The target is a DUF6950 family protein from Azorhizobium sp. AG788.

Target sequence: MAEVSDIAGYMQAAATKRFAWGARFSGSQDCCTFAWDWVALRTGVDAMADLRGRYGDMQEALSLLRANGCETLSEAVRQGAARAGLVETAQPRLGDIGLVAMDMEDGRLGAEVLCVRLSTAWAAPTVRGVAETRAPASICWRVP

Starting nanobody sequence: EVQLVESGGGLVQAGGSLRLSCVASGIILGDNLMAWYRQPPGNERDWVATIFGDLIAYADSVKGRFTVSRDNAKNTLYLQMNSLEPEDTATYYCWDLYNRIWGQGTLVTVSS

Folding the sequences together gives this model.
Amino acid sequence: MAEVSDIAGYMQAAATKRFAWGARFSGSQDCCTFAWDWVALRTGVDAMADLRGRYGDMQEALSLLRANGCETLSEAVRQGAARAGLVETAQPRLGDIGLVAMDMEDGRLGAEVLCVRLSTAWAAPTVRGVAETRAPASICWRVP
Amino acid sequence: EVQLVESGGGLVQAGGSLRLSCVASGIILGDNLMAWYRQPPGNERDWVATIFGDLIAYADSVKGRFTVSRDNAKNTLYLQMNSLEPEDTATYYCWDLYNRIWGQGTLVTVSS
């Protein structure tokens, strides 16, 4: 299981990254790669391997998901979690990932975002770093 | 132009040690998420370890025996392998997640 220092270190590193769709360059992340890079660190599996660097906005991302047979973000996340060998859990722990509804800075309300579990909150990427929410996740996966 | 080049592989007896190097050119490794993988003969690639800044994670099969380190001045990632076993025989590859590039690999053979 992840230690508090591992999570703190990851959040510190993530807070310095710039937002860029597709995480196309060093030092960037997007709403998906924030959580999937944490999973890659912990498991060695990059669930974004087929998508990373291949989209530059939300519409292109959605088109790639549909081309891969996913109608929703939830479907894509389930496939990624399966590739990384993650098991669903109803009892999230520090370092788990989960889908959380959040109000985005671009005006989207209640958008599902893949987040990383902190002690009492979920961490999500923003254009300025990392934000936290205490909103519940609709589904969570155990990250070893 | 961007390359990762692994080196340091060879033949070693069980219980021995080797240090692998992964030298990057055309990019600065910095704090990038980097990983070591290995591919045993006739098998799929297996994850060995990941480094991201100061954060490191290891596969259970190598934990305690292998150590990852990074020398930013030399733009190099290292894998120190101790207490080698015949099951560690594989071609070892480094991977840069952000630049999505693999090295060509270096062969490690551990004999009984």

All structures and binding effects described here are computed predictions, and none has been measured.

Problem. Binder F52, in CDR2, rests against target Y10, A13, K17 and L41. Is F52L favourable or unfavourable for binding?

Solution. Strongly favourable, by prediction, and this variant becomes the working design. L52 keeps only the contact with target Y10. The contacts alone do not explain the gain, though a smaller side chain may let the binder settle more comfortably.

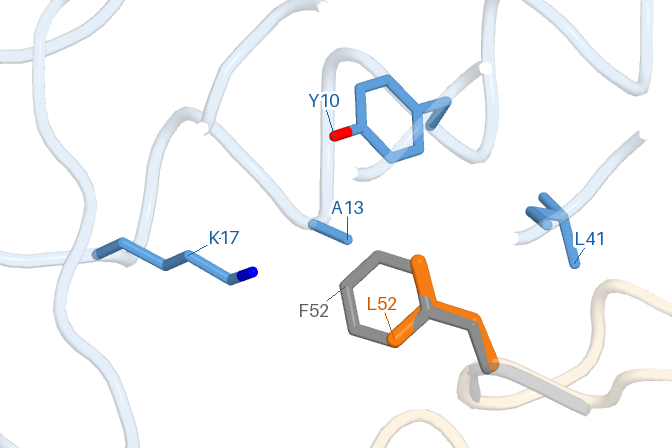
F52L beside target Y10, A13, K17 and L41, with the old side chain gray, the new one orange and target residues blue. These views use one predicted model apiece and draw its polar contacts as dashes; the discussion ignores those that don't recur across predictions.

Problem. Binder L52 touches target Y10, while R100 in CDR3 hydrogen-bonds to the backbone of target R52 and lies near the like charge of target R54. Does L52F/R100T at least match the working design?

Solution. No, it is predicted to fall short and is dropped. F52 meets target Y10 and K17, T100 has no stable contact, and binder Y98 gains a hydrogen bond to target D37. The restored ring probably contributes to the loss, but T100's effect cannot be separated.

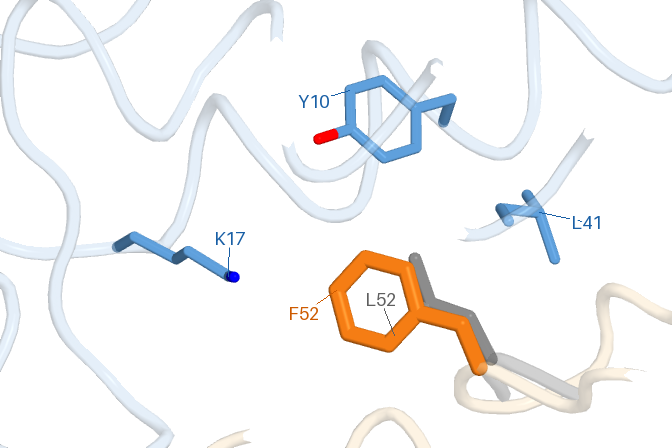
L52F beside target Y10, K17 and L41.

Problem. In CDR3, L97 lies against target D46 and R52, and Y98 hydrogen-bonds to target K17. If the working design acquires L97H/Y98Q, which way does binding move?

Solution. Sharply downward in the model, so neither substitution stays. The binder shifts, with H97 hydrogen-bonding to target D46 and, through its own backbone, target R52. Q98 bonds to the backbone of target A23. These polar links apparently cannot replace the more hydrophobic side chains.

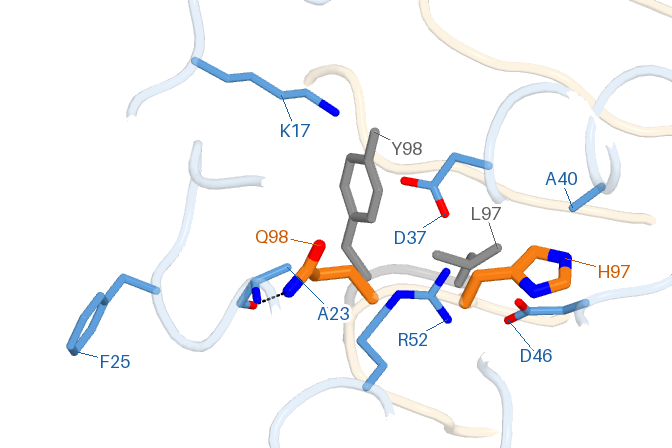
L97H/Y98Q among target K17, A23, F25, D37, A40, D46 and R52.

Problem. N32 in CDR1 grazes target S26, and binder L97 still meets target D46 and R52. Is N32S/L97I favourable or unfavourable?

Solution. Favourable in the prediction, and both substitutions are carried forward. S32 has no lasting contact, I97 leans on target D46, and binder Y98 now presses against target D37. Isoleucine's branching may help seat the neighbouring tyrosine, although either substitution could be responsible.

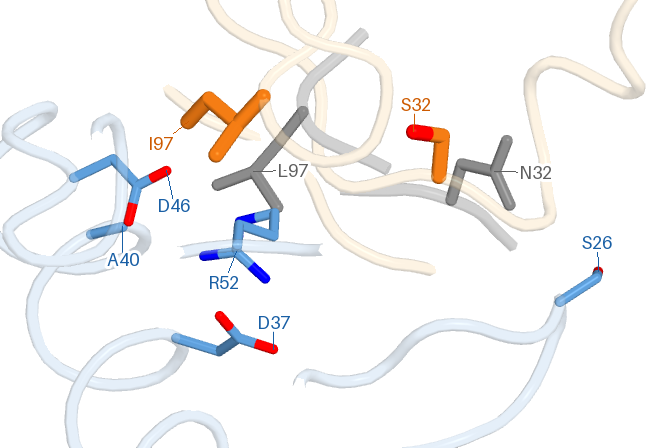
N32S/L97I with target S26, D37, A40, D46 and R52.

Problem. Binder L52 touches target Y10. Binder Y98 hydrogen-bonds to target K17 and D37 and lies against target D37 and R52. We need binding at least as good as the working design's. Does L52K/Y98P clear that bar?

Solution. No, it is predicted to fall far short and is discarded. No reliable bound arrangement emerges, so there are no contacts to read. Proline removes the aromatic ring and constrains the loop, while lysine puts charge in a hydrophobic spot, and either could hurt.

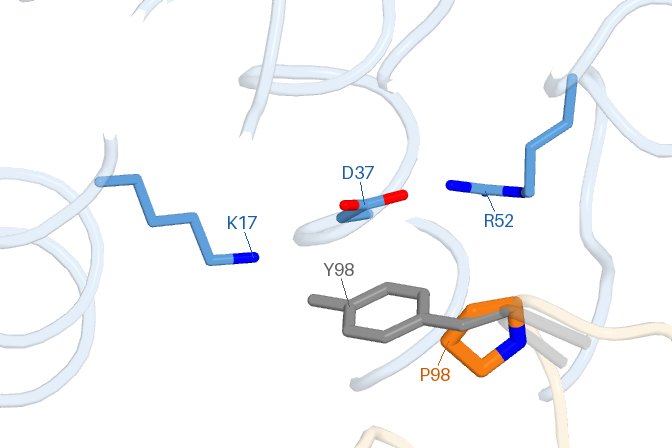
Y98P laid onto the working design's pose, with target K17, D37 and R52.

Problem. Binder I97 touches target D46, and Y98 engages target K17, D37 and R52. Which way would I97V/Y98K move binding?

Solution. Steeply downward, by computation, and the working design stands. The variant cannot be placed with confidence. Valine trims the packing surface, and lysine may be a poor substitute for a ring near the positive charges of target K17 and R52.

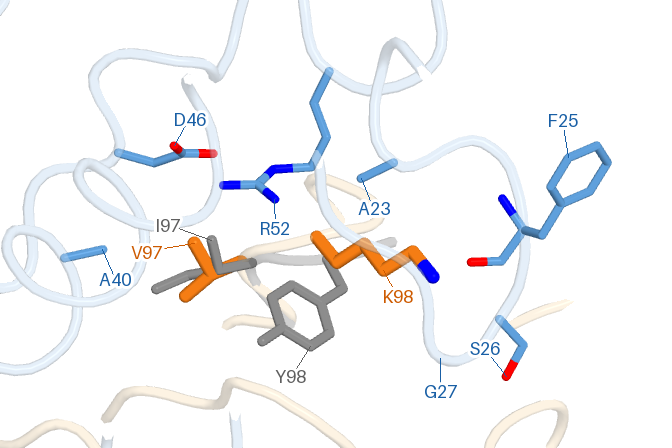
I97V/Y98K laid onto the working design's pose, with target A23, F25, S26, G27, A40, D46 and R52.

Problem. In CDR2, L52 touches target Y10, and A57 brushes target L41 and R42. Does L52M/A57L help or hinder binding?

Solution. Neither; it looks neutral in the model and is not adopted. M52 meets target Y10 and L41, and L57 meets target D6 and L41. The binder shifts, gaining contacts at target S26, A40 and G44, but framework Y37 loses its bond to target G44, and framework W47 leaves target R42 and T43. Gains and losses plausibly cancel.

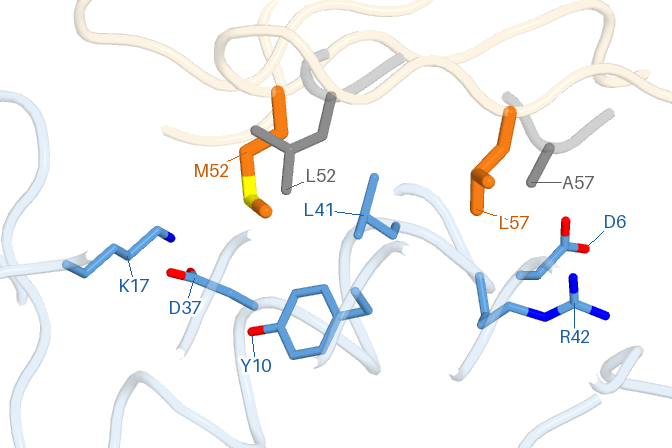
L52M/A57L with target D6, Y10, K17, D37, L41 and R42.

Problem. T50 in CDR2 sits against target L41 and hydrogen-bonds to its backbone, while binder R100 lies near target R54. Does T50N/R100H hold level with the working design?

Solution. No, its predicted binding is far weaker, and it is set aside. With no dependable pose, the cause is uncertain. Asparagine may fit poorly where threonine's short side chain meets the target backbone, but histidine could also contribute.

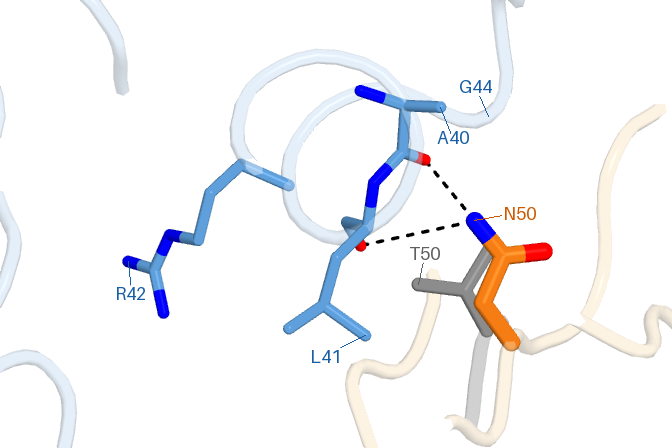
T50N beside target A40, L41, R42 and G44.

Problem. In CDR1, D31 has no consistent partner, and L33 rests on target D37 and L41. Where would D31E/L33M take binding?

Solution. Upward, the prediction says, and this becomes the working design. E31 forms a backbone-to-backbone hydrogen bond with target S26, and M33 lies against target D37 and A40. Because the new bond uses backbone atoms, the pair may work by positioning the loop better.

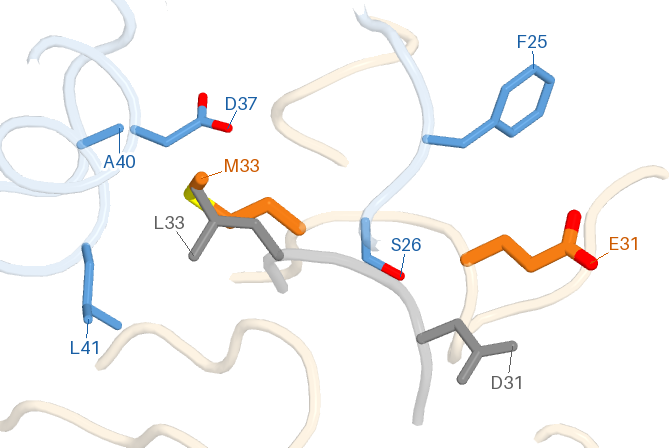
D31E/L33M with target F25, S26, D37, A40 and L41.

Problem. I56 in CDR2 skims target L41. Binder Y98 now nestles among target R24, F25, D37 and R52, hydrogen-bonding to D37. Is I56S/Y98S favourable or unfavourable?

Solution. Strongly unfavourable as modelled, so it is dropped. S56 makes no stable contact, and S98 only just reaches target R52. Binder G30, E31 and L52 all lose hold of target S26, suggesting that the small serines leave the surrounding interface unsupported.

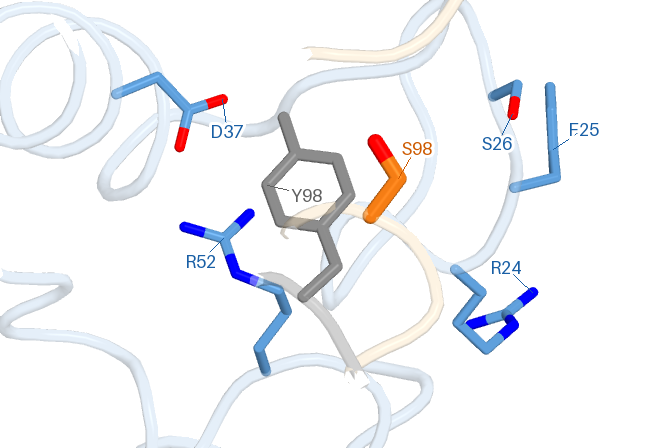
Y98S among target R24, F25, S26, D37 and R52.

Problem. Take the same binder Y98, touching target R24, F25, D37 and R52. Is Y98Q alone at least as good as the working design?

Solution. No, it falls far short in the prediction, and tyrosine stays. Q98 touches only target R52. Binder W95 gains a bond to the backbone of target G44, but W47 leaves that glycine, and CDR1 loses its bonds to target S26. This variant isolates position 98, where a polar amide apparently cannot replace the broad ring and its hydroxyl.

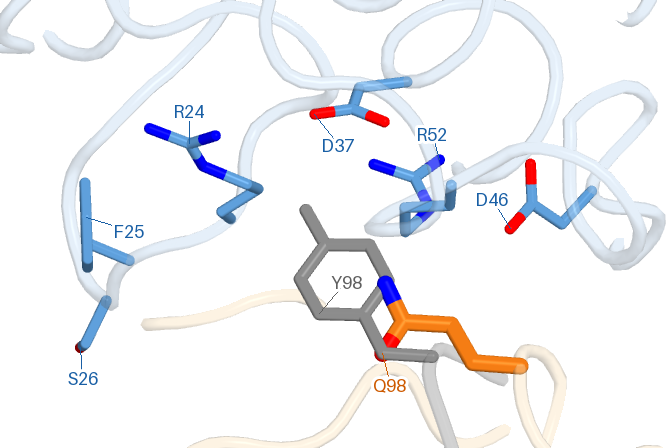
Y98Q among target R24, F25, S26, D37, D46 and R52.

Problem. Binder T50 touches target L41 and bonds to its backbone. If the working design acquires T50S, which way does binding move?

Solution. Probably nowhere; predicted binding stays flat, and threonine is retained. S50 preserves both interactions, and binder M33 adds contact with target L41. The shared hydroxyl seems to matter more than threonine's methyl group.

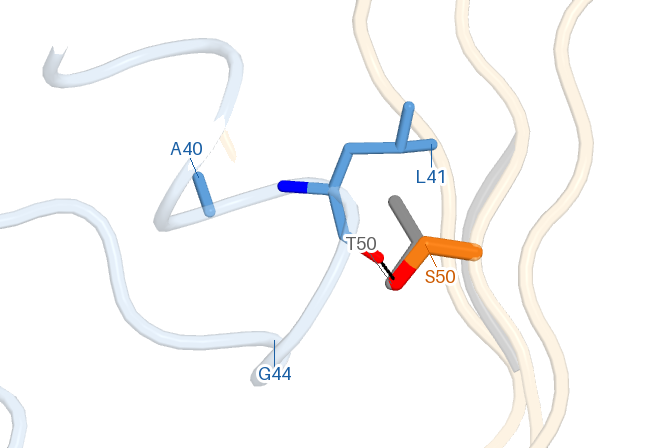
T50S beside target A40, L41 and G44.

Problem. Start again from binder T50, held against target L41. Is T50Y favourable or unfavourable?

Solution. Strongly unfavourable by computation, and it is not kept. No convincing pose is found. Tyrosine also has a hydroxyl, but carries it on a large ring that probably cannot fit so close to the target helix.

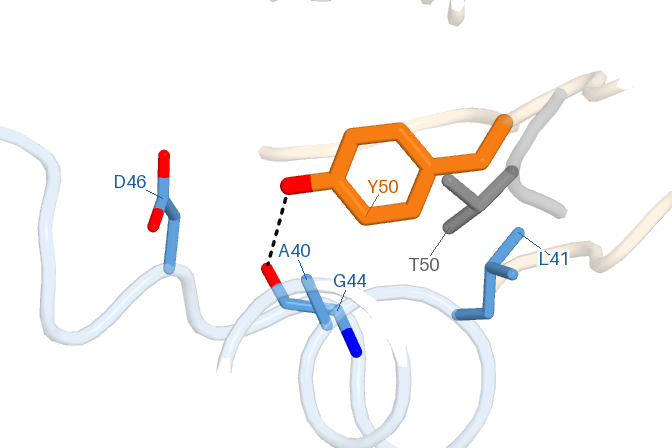
T50Y beside target A40, L41, G44 and D46.

Problem. In CDR3, N99 hydrogen-bonds to target R24. Binder R100 now touches target A49, bonds to its backbone and forms a salt bridge with target D50. Does N99D/R100D meet the working design's standard?

Solution. No, it is expected to bind less well and is left behind. Neither aspartate finds a steady partner, and binder I97 loses contact with target G44. Added negative charge probably suits this area poorly, given the acidic target D46 and D50.

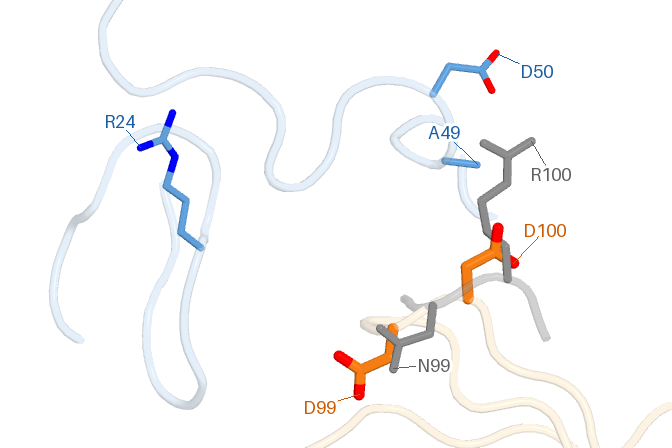
N99D/R100D with target R24, A49 and D50.

Problem. Binder E31 pairs backbones with target S26, and binder A57 sits against target L41 and R42. In which direction would E31D/A57N send binding?

Solution. Far downward, according to the model, so the working design is unchanged. D31 hydrogen-bonds to target S26, and N57 to target L41 and R42. However, binder G30 and L52 lose target S26, and T50 loses its bond to target L41. The new bonds may come at the expense of a better overall fit.

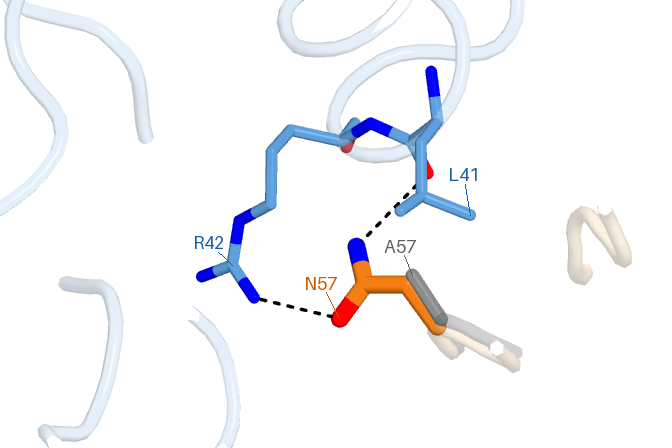
A57N beside target L41 and R42.

Problem. Binder M33 rests on target D37 and A40, and binder I56 lightly touches target L41. Is M33R/I56A favourable or unfavourable?

Solution. Strongly unfavourable in the prediction, and it is discarded. R33 forms a salt bridge with target D37 but also presses against the positive target R52, while A56 still grazes target L41. Binder G30 and L52 lose target S26, and W47 loses target G44. Repulsion and bulk may outweigh the salt bridge, though I56A could share the blame.

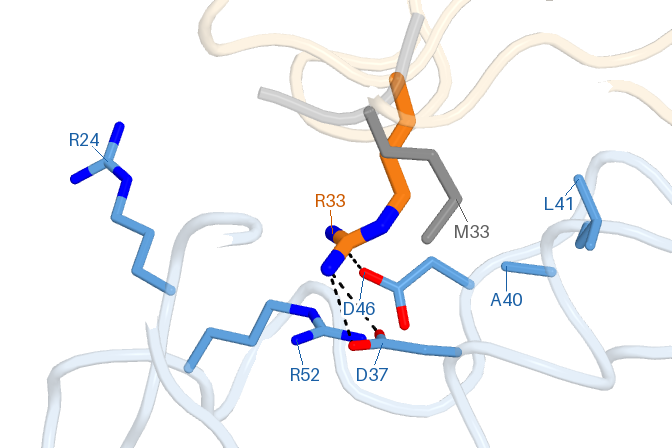
M33R among target R24, D37, A40, L41, D46 and R52.

The best design overall carries D31E/N32S/L33M/F52L/L97I and is predicted to bind far better than the starting nanobody.

Final sequence: EVQLVESGGGLVQAGGSLRLSCVASGIILGESMMAWYRQPPGNERDWVATILGDLIAYADSVKGRFTVSRDNAKNTLYLQMNSLEPEDTATYYCWDIYNRIWGQGTLVTVSS

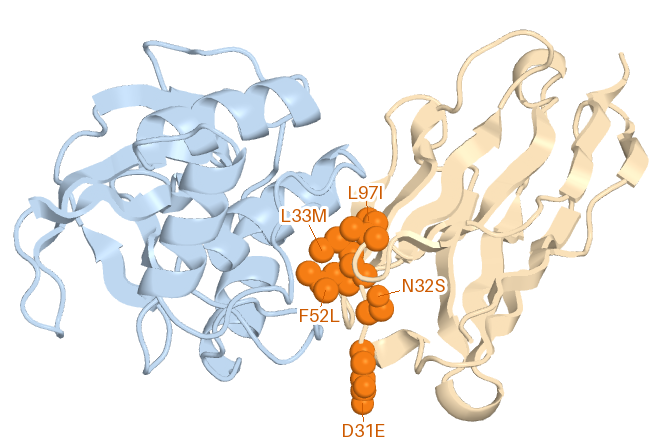
The final complex, with the target pale blue, the binder pale orange and side chains that differ from the start as orange spheres.

What, then, does this target want from a binder? In CDR3, the predictions favour tyrosine at 98, its ring among target R24, F25, D37 and R52 and its hydroxyl available to D37. Every variant replacing it fares far worse. Around it they favour hydrophobic I97, neutral polar N99 facing target R24, and positive R100 facing target D50.

In CDR2, they favour a small hydroxyl side chain, threonine or serine, at 50 against target L41, and leucine over phenylalanine at 52, which ends up beside target S26. Binder L55 and A57 add nonpolar contact with target L41, while framework Y37 and W47 hold the target's R42 to G44 stretch. In CDR1, they favour E31 and uncharged M33 as a pair, with the backbone of binder G30 and E31 bonded to target S26.

The predictions argue against bulk at binder position 50 and, less certainly because the substitutions come in pairs, against arginine at 33, asparagine at 57 and acids at 99 and 100. A new hydrogen bond or salt bridge does not ensure better predicted binding when established contacts are lost along the way.